# Reading the interface between a minibinder and toxin CcdB

A tyrosine ends the chain of the target, toxin CcdB, and adds its aromatic ring to a site made of loops, strands and a helix. Facing that site is a helical minibinder of 91 residues.

Target sequence: MARFDVYRHPDTALRKLTPYLLDVQNNFIDRVASRVVIPLRHAAAFGPRMRDLNPLFDIAGEDVVLDSAALAAFPAAGLKQPVASLLTHRDDIVVALDTLFGSY

Starting binder sequence: SSDEEEREELAREFSRYQLAFAELFRRMQGVRDPEIRRDRRELFGALLVFLLSPESREEGEAAFRRFERIFRRFLRKHRERFPDLHRRIFG

Predicted complex (target, then binder):
């Protein structure tokens, strides 16, 4: 729904390593078939992270890492009832996207 | 209504570009050509502006149309490298 909303990964088999998806798309286009998302990985399973590219967040008591390089389109129908928002972490997410795109 | 038709058309256009961009993004990881890398920077910058645009419909649509123009130019210029993506956008 809103940009920076966090959704539980709809595929329960993937939740062990990727509990959440972060929506990074603006909302001016409604009724889209898919949205731009970034996976949120369990921090313990992520491996070496870069501070700027892969910020760390707490979601419902779980430490998760933004896997920015895995940015992808995801079916909007699979994104139901956000469980959290990372709006208050907008600056960290912007730095991650700048690092992903602008350093090239 | 014509407003509903415009919203649906915009959503279809956006979805087509979004899917094509996601695939392009994946393929760009290994590209070393300096000209493609330079053009990629312009394209990724336009996407970033779109993703981070205010939630104003007018400003968001303008950012999308700019991204669309840059992406179409990129695909025309680099047709030989990404012919399937060019076909996806232009037919």
């Amino acid at each position: 729904m809103a940009r920076f909303d966090v959704y539980r990964h709809p595929d329960t088999a993937l939740r062990k390593l990727t509990p959440y998806l972060l929506d990074v798309q603006n909302n001016f286009i409604d009724r889209v078939a898919s949205r731009v998302v970034i996976p949120l990985r369990h921090a313990a399973a992520f491996g070496p992270r870069m501070r700027d590219l892969n910020p760390l967040f707490d979601i419902a008591g779980e430490d998760v890492v933004l896997d920015s390089a895995a940015l992808a389109a995801f079916p909007a129908a699979g994104l139901k009832q956000p469980v959290a928002s990372l709006l208050t972490h907008r600056d960290d997410i912007v730095v991650a996207l700048d690092t992903l795109f602008g350093s090239y | 209504s014509s407003d509903e038709e415009e919203r649906e058309e915009l959503a279809r256009e956006f979805s087509r570009y979004q899917l094509a961009f996601a695939e392009l993004f994946r393929r760009m990881q290994g590209v070393r050509d300096p000209e493609i890398r330079r053009d990629r920077r312009e394209l990724f910058g336009a996407l970033l502006v779109f993703l981070l645009s205010p939630e104003s419909r007018e400003e968001g649509e303008a950012a999308f149309r700019r991204f669309e123009r840059i992406f179409r130019r990129f695909l025309r210029k680099h047709r030989e490298r990404f012919p399937d993506l060019h076909r996806r956008i232009f037919g």

All structures and binding outcomes here are computed, and none is measured. Each round makes a replacement in the working design, the best binder so far, and is judged against it.

## Round 1: S15N

Does the S15N variant gain or lose affinity compared with the starting design?

Result: Neither; predicted affinity is conserved. In the binder's first helix, S15 hydrogen-bonds to the backbone of target A33. Asparagine bonds instead to the backbone and side chain of target S34, while binder Q18 stops packing against that residue. The exchange appears to be even, and the working design keeps serine.

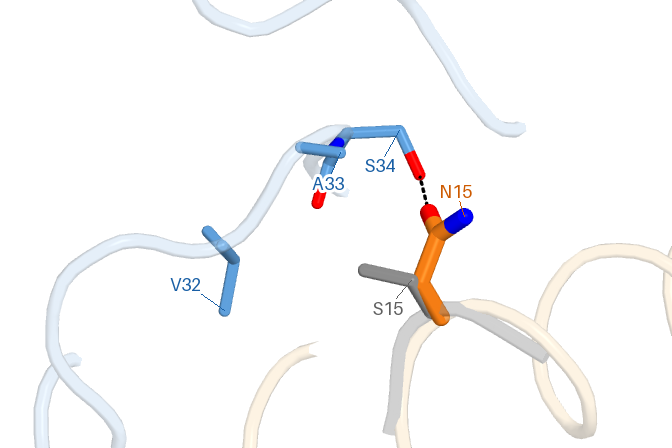
S15N beside target V32, A33 and S34, with the old side chain in gray, the new one in orange and target residues in blue. Each close-up shows one of several predicted models, with close polar atoms joined by dashes; a bond that most other predictions lack is treated as absent in the text.

## Round 2: S53A

Does S53A improve complementarity at the interface?

Result: No, predicted binding is essentially unchanged. Binder S53 lies in the loop after the second helix. Alanine keeps the backbone hydrogen bond to target R3 but has no hydroxyl to offer target N26, which also loses its packing with binder F50. The hydroxyl seems dispensable here, but with nothing gained, serine stays.

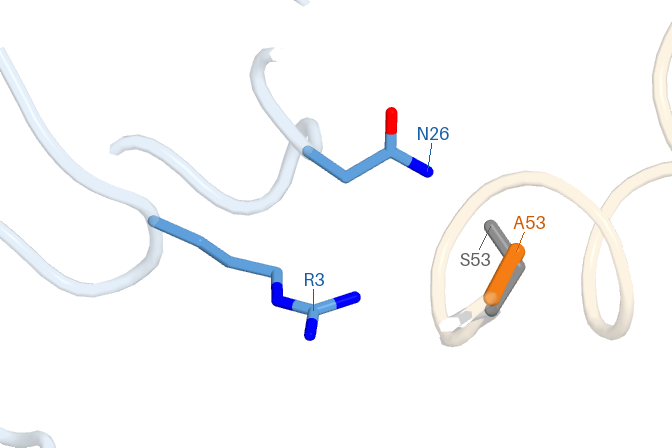
S53A with target R3 and N26.

## Round 3: A11M

Does A11M affect how the binder binds the target?

Result: It seems to: predicted binding weakens. A11, in the binder's first helix, rests its methyl group against target V32. The methionine variant cannot be placed reliably, so its contacts are unknown. A long side chain may simply lack room here.

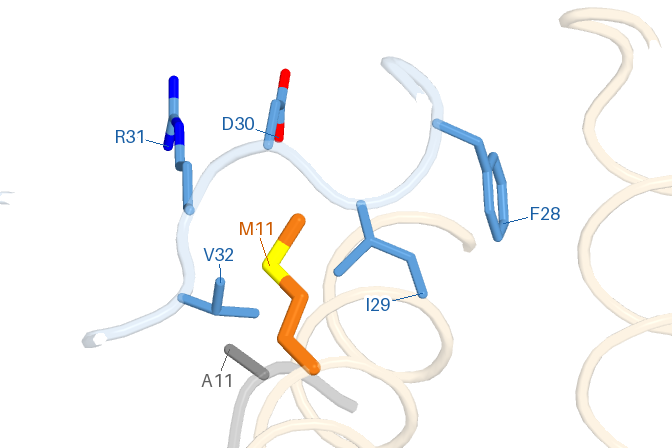
A11M beside the target stretch from F28 to V32.

## Round 4: A11I

Does A11I weaken or strengthen the binder's grip?

Result: It weakens the modelled grip. Again there is no trustworthy bound arrangement to compare with alanine's contact on target V32. Since both a flexible and a branched hydrophobic side chain fare worse, size is the likely problem, and binder A11 remains.

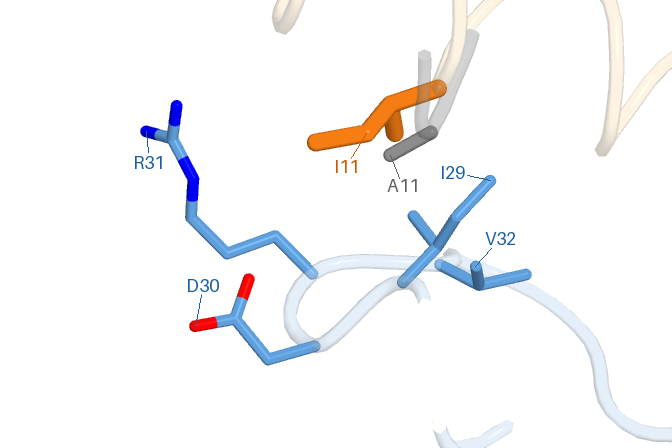
A11I with target I29, D30, R31 and V32.

## Round 5: E4S

Does the E4S variant gain or lose affinity compared with the working design?

Result: Neither; computed affinity is about the same. E4, near the start of the binder's first helix, forms a salt bridge with target R31, whereas serine makes no lasting contact. Charge pairs at the edge of an interface compete with water, which may explain why this one counts for little. The replacement is not kept.

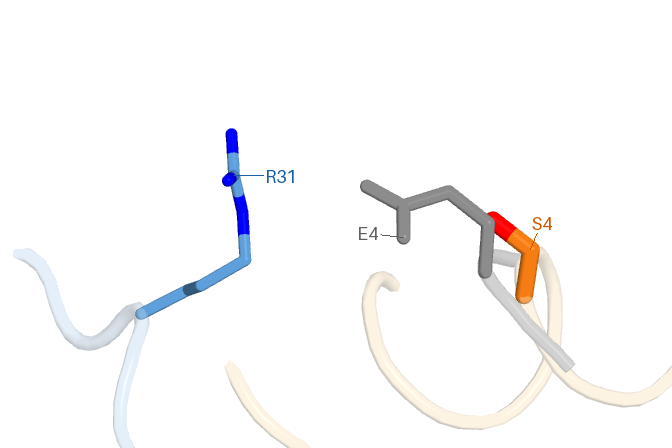
E4S with target R31.

## Round 6: R40F

Does R40F improve the fit between binder and target?

Result: Yes, predicted binding improves greatly. At this position in the binder's second helix, both arginine and phenylalanine lie against Y104, the target's terminal tyrosine. With phenylalanine, binder R41 also meets target F101 and hydrogen-bonds to the Y104 backbone, and binder R37 bonds to the backbone of target S103. Binder Q18 and L48 lose packing with target S34 and D98, respectively.

A flat, compact phenyl ring plausibly seats the tyrosine so that neighboring binder residues can engage the target's tail. R40F joins the working design.

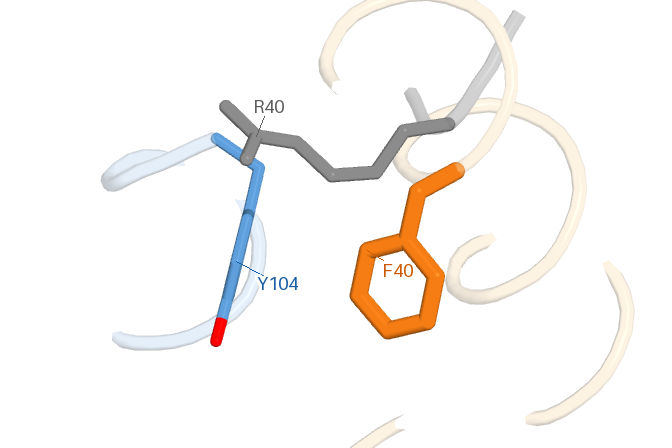
R40F with target Y104.

## Round 7: L51F

Does L51F have any effect on binding?

Result: It seems to: modelled binding weakens sharply. L51, late in the binder's second helix, nestles against target Q25 and V36 while its backbone bonds to target R3. Phenylalanine retains the R3 and V36 contacts but loses Q25, and binder A22 parts from target A73. The rigid ring may be too bulky for a space that leucine fits.

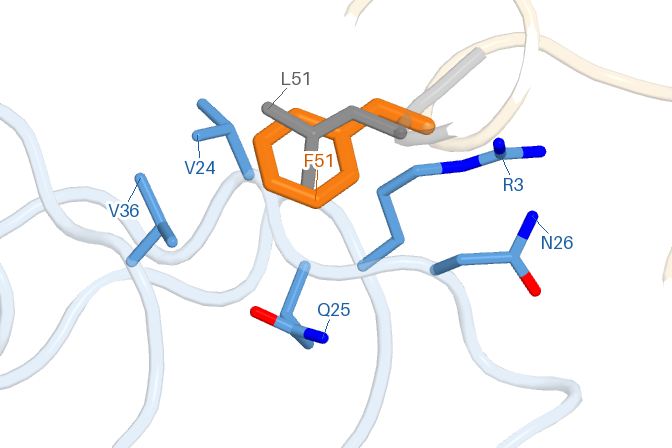
L51F among target R3, V24, Q25, N26 and V36.

## Round 8: F44L

Does F44L loosen or tighten the binder's hold?

Result: It loosens the predicted hold. From the binder's second helix, F44 spans target L100, F101 and Y104, and leucine no longer reaches F101. Other contacts shift both ways: binder L52 gains target L97, for example, while binder R37 loses its bond to target S103. The larger aromatic surface probably covers this hydrophobic cluster better, and F44 stays.

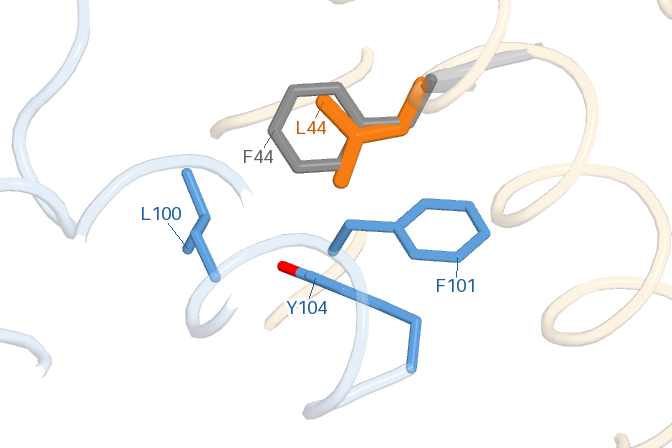
F44L with target L100, F101 and Y104.

## Round 9: F40W

Is affinity gained or lost with F40W?

Result: Much of the predicted affinity is lost. Tryptophan still lies against target Y104, but binder R41 leaves target F101, binder R37 loses its bond to target S103, and binder A22 leaves target A73. New packing by binder Q18 does not compensate. Touching the tyrosine is evidently not enough, and the larger ring system may disturb the fit around it.

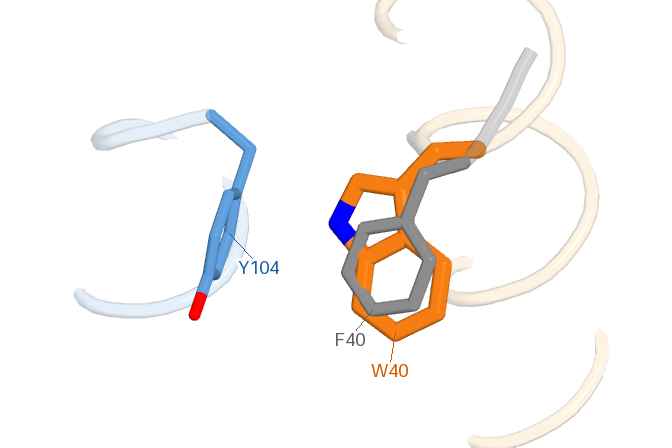
F40W with target Y104.

## Round 10: L51Y

Does L51Y improve complementarity with the target?

Result: No, computed binding is far worse. Tyrosine keeps leucine's contacts with target R3, Q25 and V36, so these do not explain the drop, although nearby binder S53 loses its backbone bond to target N26. Taken with L51F, the outcome suggests that this position accommodates an aromatic ring poorly. Leucine remains.

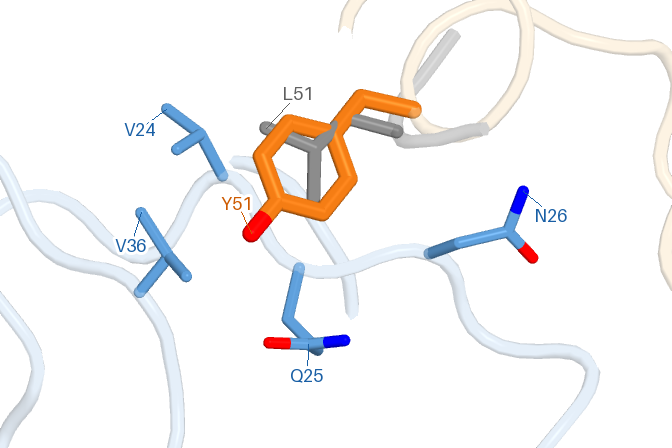
L51Y among target V24, Q25, N26 and V36.

## Round 11: S15N

Does S15N affect binding when the working design carries R40F?

Result: It seems to: predicted binding improves greatly. Asparagine again trades serine's bond to the target A33 backbone for bonds to the backbone and side chain of target S34, and now it also presses against A33. Binder L10 gains contact with target F28. Meanwhile, binder Q18 loses a bond to S34 and its packing with target R35, and binder R37 lets go of target S103.

An amide can both donate and accept hydrogen bonds, which may suit this target strand. The contacts do not fully explain the difference from round 1, but a replacement's value can evidently depend on the rest of the design. S15N is carried forward.

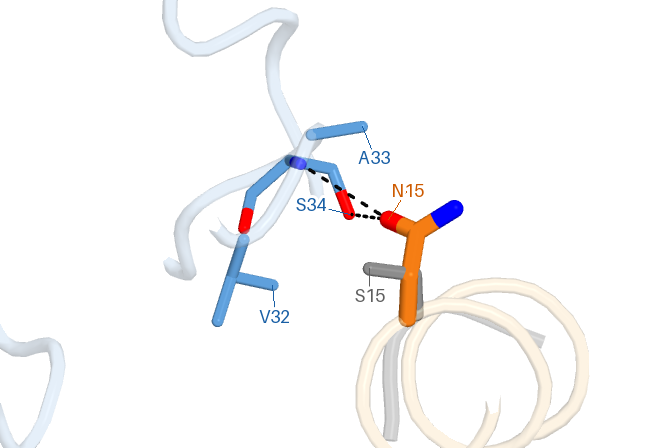
S15N with target V32, A33 and S34.

## Round 12: L48W

Does L48W weaken or strengthen the grip on the target?

Result: It weakens the predicted grip severely. L48, in the binder's second helix, sits against target L97 and F101. Tryptophan keeps L97 but exchanges F101 for target V94 and D98. Among other shifts, hydrogen bonds from binder Q18 to target Q25 and from binder S53 to target R3 disappear. Extra bulk against the target's helix may push the binder out of alignment.

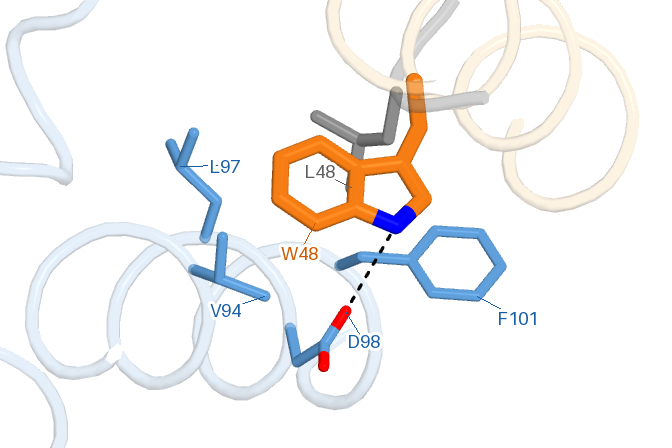
L48W with target V94, L97, D98 and F101.

## Round 13: G60L

Does the G60L variant gain or lose affinity?

Result: It loses a great deal of computed affinity. G60, in the binder's third helix, only grazes target F28, and leucine makes full contact with the ring. However, binder S53 and E55 lose contacts with target R3, and binder Q18 switches a hydrogen bond from target Q25 to S34. Glycine probably leaves room that F28 needs, so it stays.

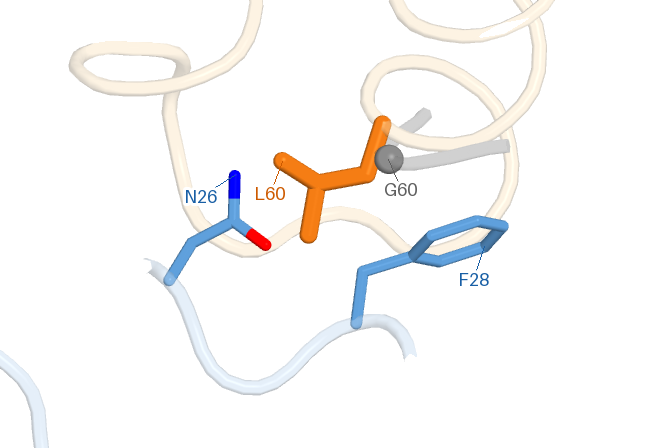
G60L with target N26 and F28.

## Round 14: L10I

Does L10I improve the fit at the interface?

Result: No, modelled binding worsens. L10, in the binder's first helix, touches target F28 and I29, but isoleucine reaches only I29. Binder E55 also loses contacts with target R3 and N27. Leucine and isoleucine are isomers, so shape is the likely cause: branching closer to the backbone seems to leave F28 less well covered.

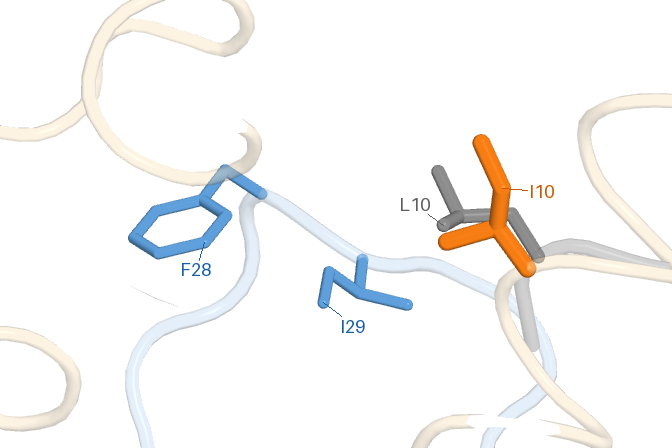
L10I with target F28 and I29.

## Round 15: L48V

Does L48V affect how the binder binds?

Result: It doesn't appear to; predicted binding is about the same. Leucine sits firmly against target L97 and F101, while the shorter valine only brushes them and target D98. Binder Q18 gains a bond to target S34, and binder L51 leaves target Q25. This position seems to tolerate a gap much better than tryptophan's bulk. The working design keeps leucine.

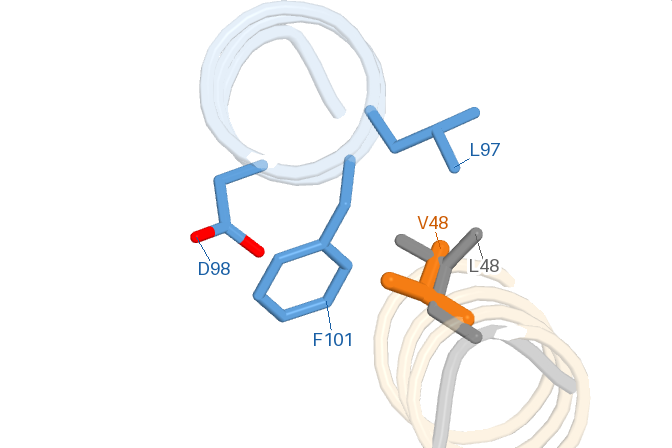
L48V with target L97, D98 and F101.

## Round 16: F40I

Is the binder's grip weaker or stronger with F40I?

Result: It is predicted to be far weaker. Unlike phenylalanine, isoleucine keeps no stable contact with target Y104. Binder M28 now touches that tyrosine, but binder F25 leaves it, and binder R41 and F44 lose target F101 and L100, respectively. Hydrophobicity alone seems insufficient, since phenylalanine outperforms isoleucine as well as arginine and tryptophan. F40 stays.

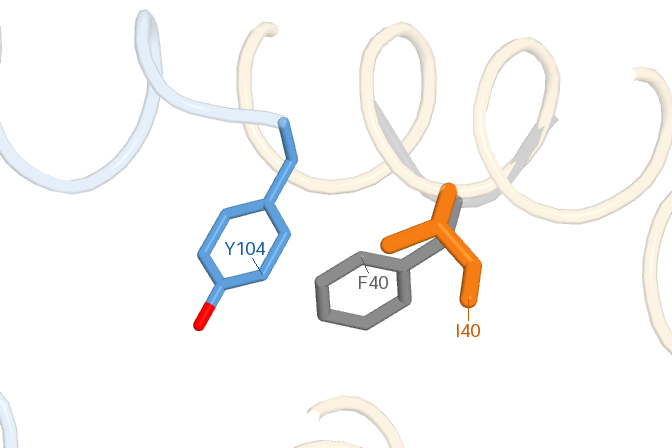
F40I with target Y104.

## Round 17: F14V

Does the F14V variant gain or lose affinity compared with the working design?

Result: It gains predicted affinity. F14, in the binder's first helix, contacts target F28, I29 and V32. Valine keeps F28 and V32, while binder R7 takes up contact with I29. Binder Q18 gains a bond to target S34 and binder L51 loses target Q25, though the same shifts accompany L48V without benefit. A smaller side chain may let the helix settle more comfortably against the target loop. F14V is carried forward.

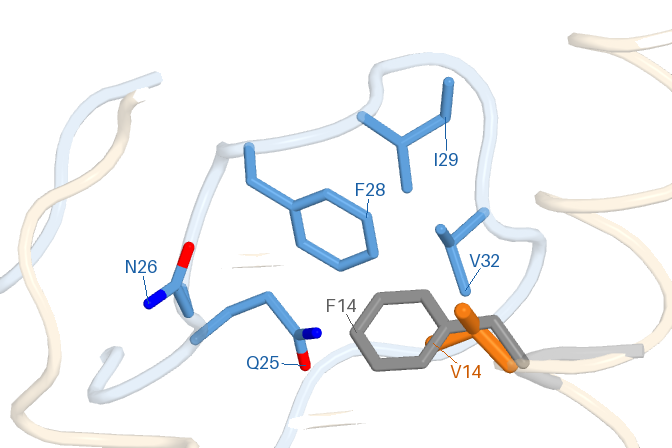
F14V among target Q25, N26, F28, I29 and V32.

## Round 18: L10W

Does L10W improve complementarity at the interface?

Result: No, predicted binding worsens. Where leucine lies against target F28 and I29, tryptophan only skims I29. Binder V14 also loses F28, and binder R7 leaves I29 and comes near the like charge of target R31. The large ring apparently fits this loop poorly, despite new packing by binder A11 and N15. Leucine stays.

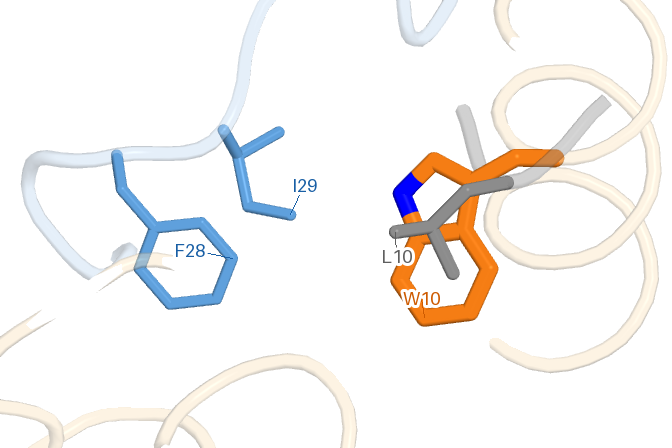
L10W with target F28 and I29.

## The resulting design

The best design overall is the one from round 17. It carries F14V/S15N/R40F and is predicted to bind far better than the start, with a confidently modelled interface.

Final binder sequence: SSDEEEREELAREVNRYQLAFAELFRRMQGVRDPEIRRDFRELFGALLVFLLSPESREEGEAAFRRFERIFRRFLRKHRERFPDLHRRIFG

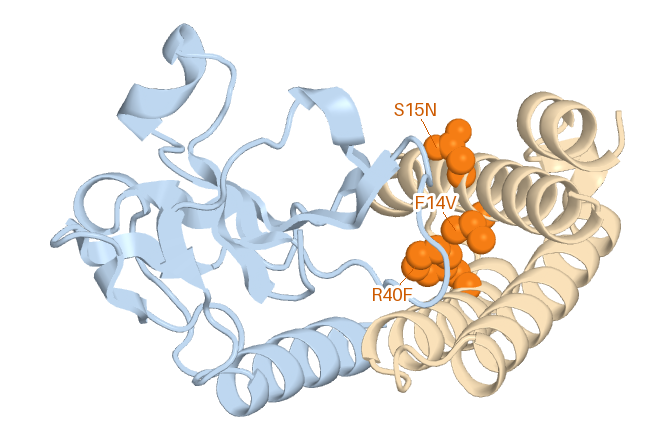
The whole final complex, with the target in pale blue, the binder in pale orange and the F14V/S15N/R40F side chains as orange spheres.

## What CcdB wants from a binder

Around target L100, F101 and Y104, the predictions favor phenylalanine at binder positions 40 and 44. Binder F25 and R41 support this cluster in the model, though neither is varied. Next to it, binder position 48 accepts a modest aliphatic side chain, either leucine or valine.

Along the target loop from F28 to V32, the predictions favor small to medium aliphatic residues on the binder: leucine at 10, alanine at 11 and valine at 14, with glycine at 60 beside target F28. Polar contacts take over at target S34, where binder N15 is favored once F40 is present. Binder L51 suits the space by target V24 and V36, and the binder backbone around it bonds to target R3 and N26. The binder's E4 salt bridge and S53 hydroxyl appear to matter little.

The predictions mainly disfavor added bulk on the binder: tryptophan at 10, 40 or 48, methionine or isoleucine at 11, an aromatic ring at 51, and leucine at 60. They also disfavor isoleucine at 10 or 40 and leucine at 44, each of which gives up contact with an aromatic ring of the target.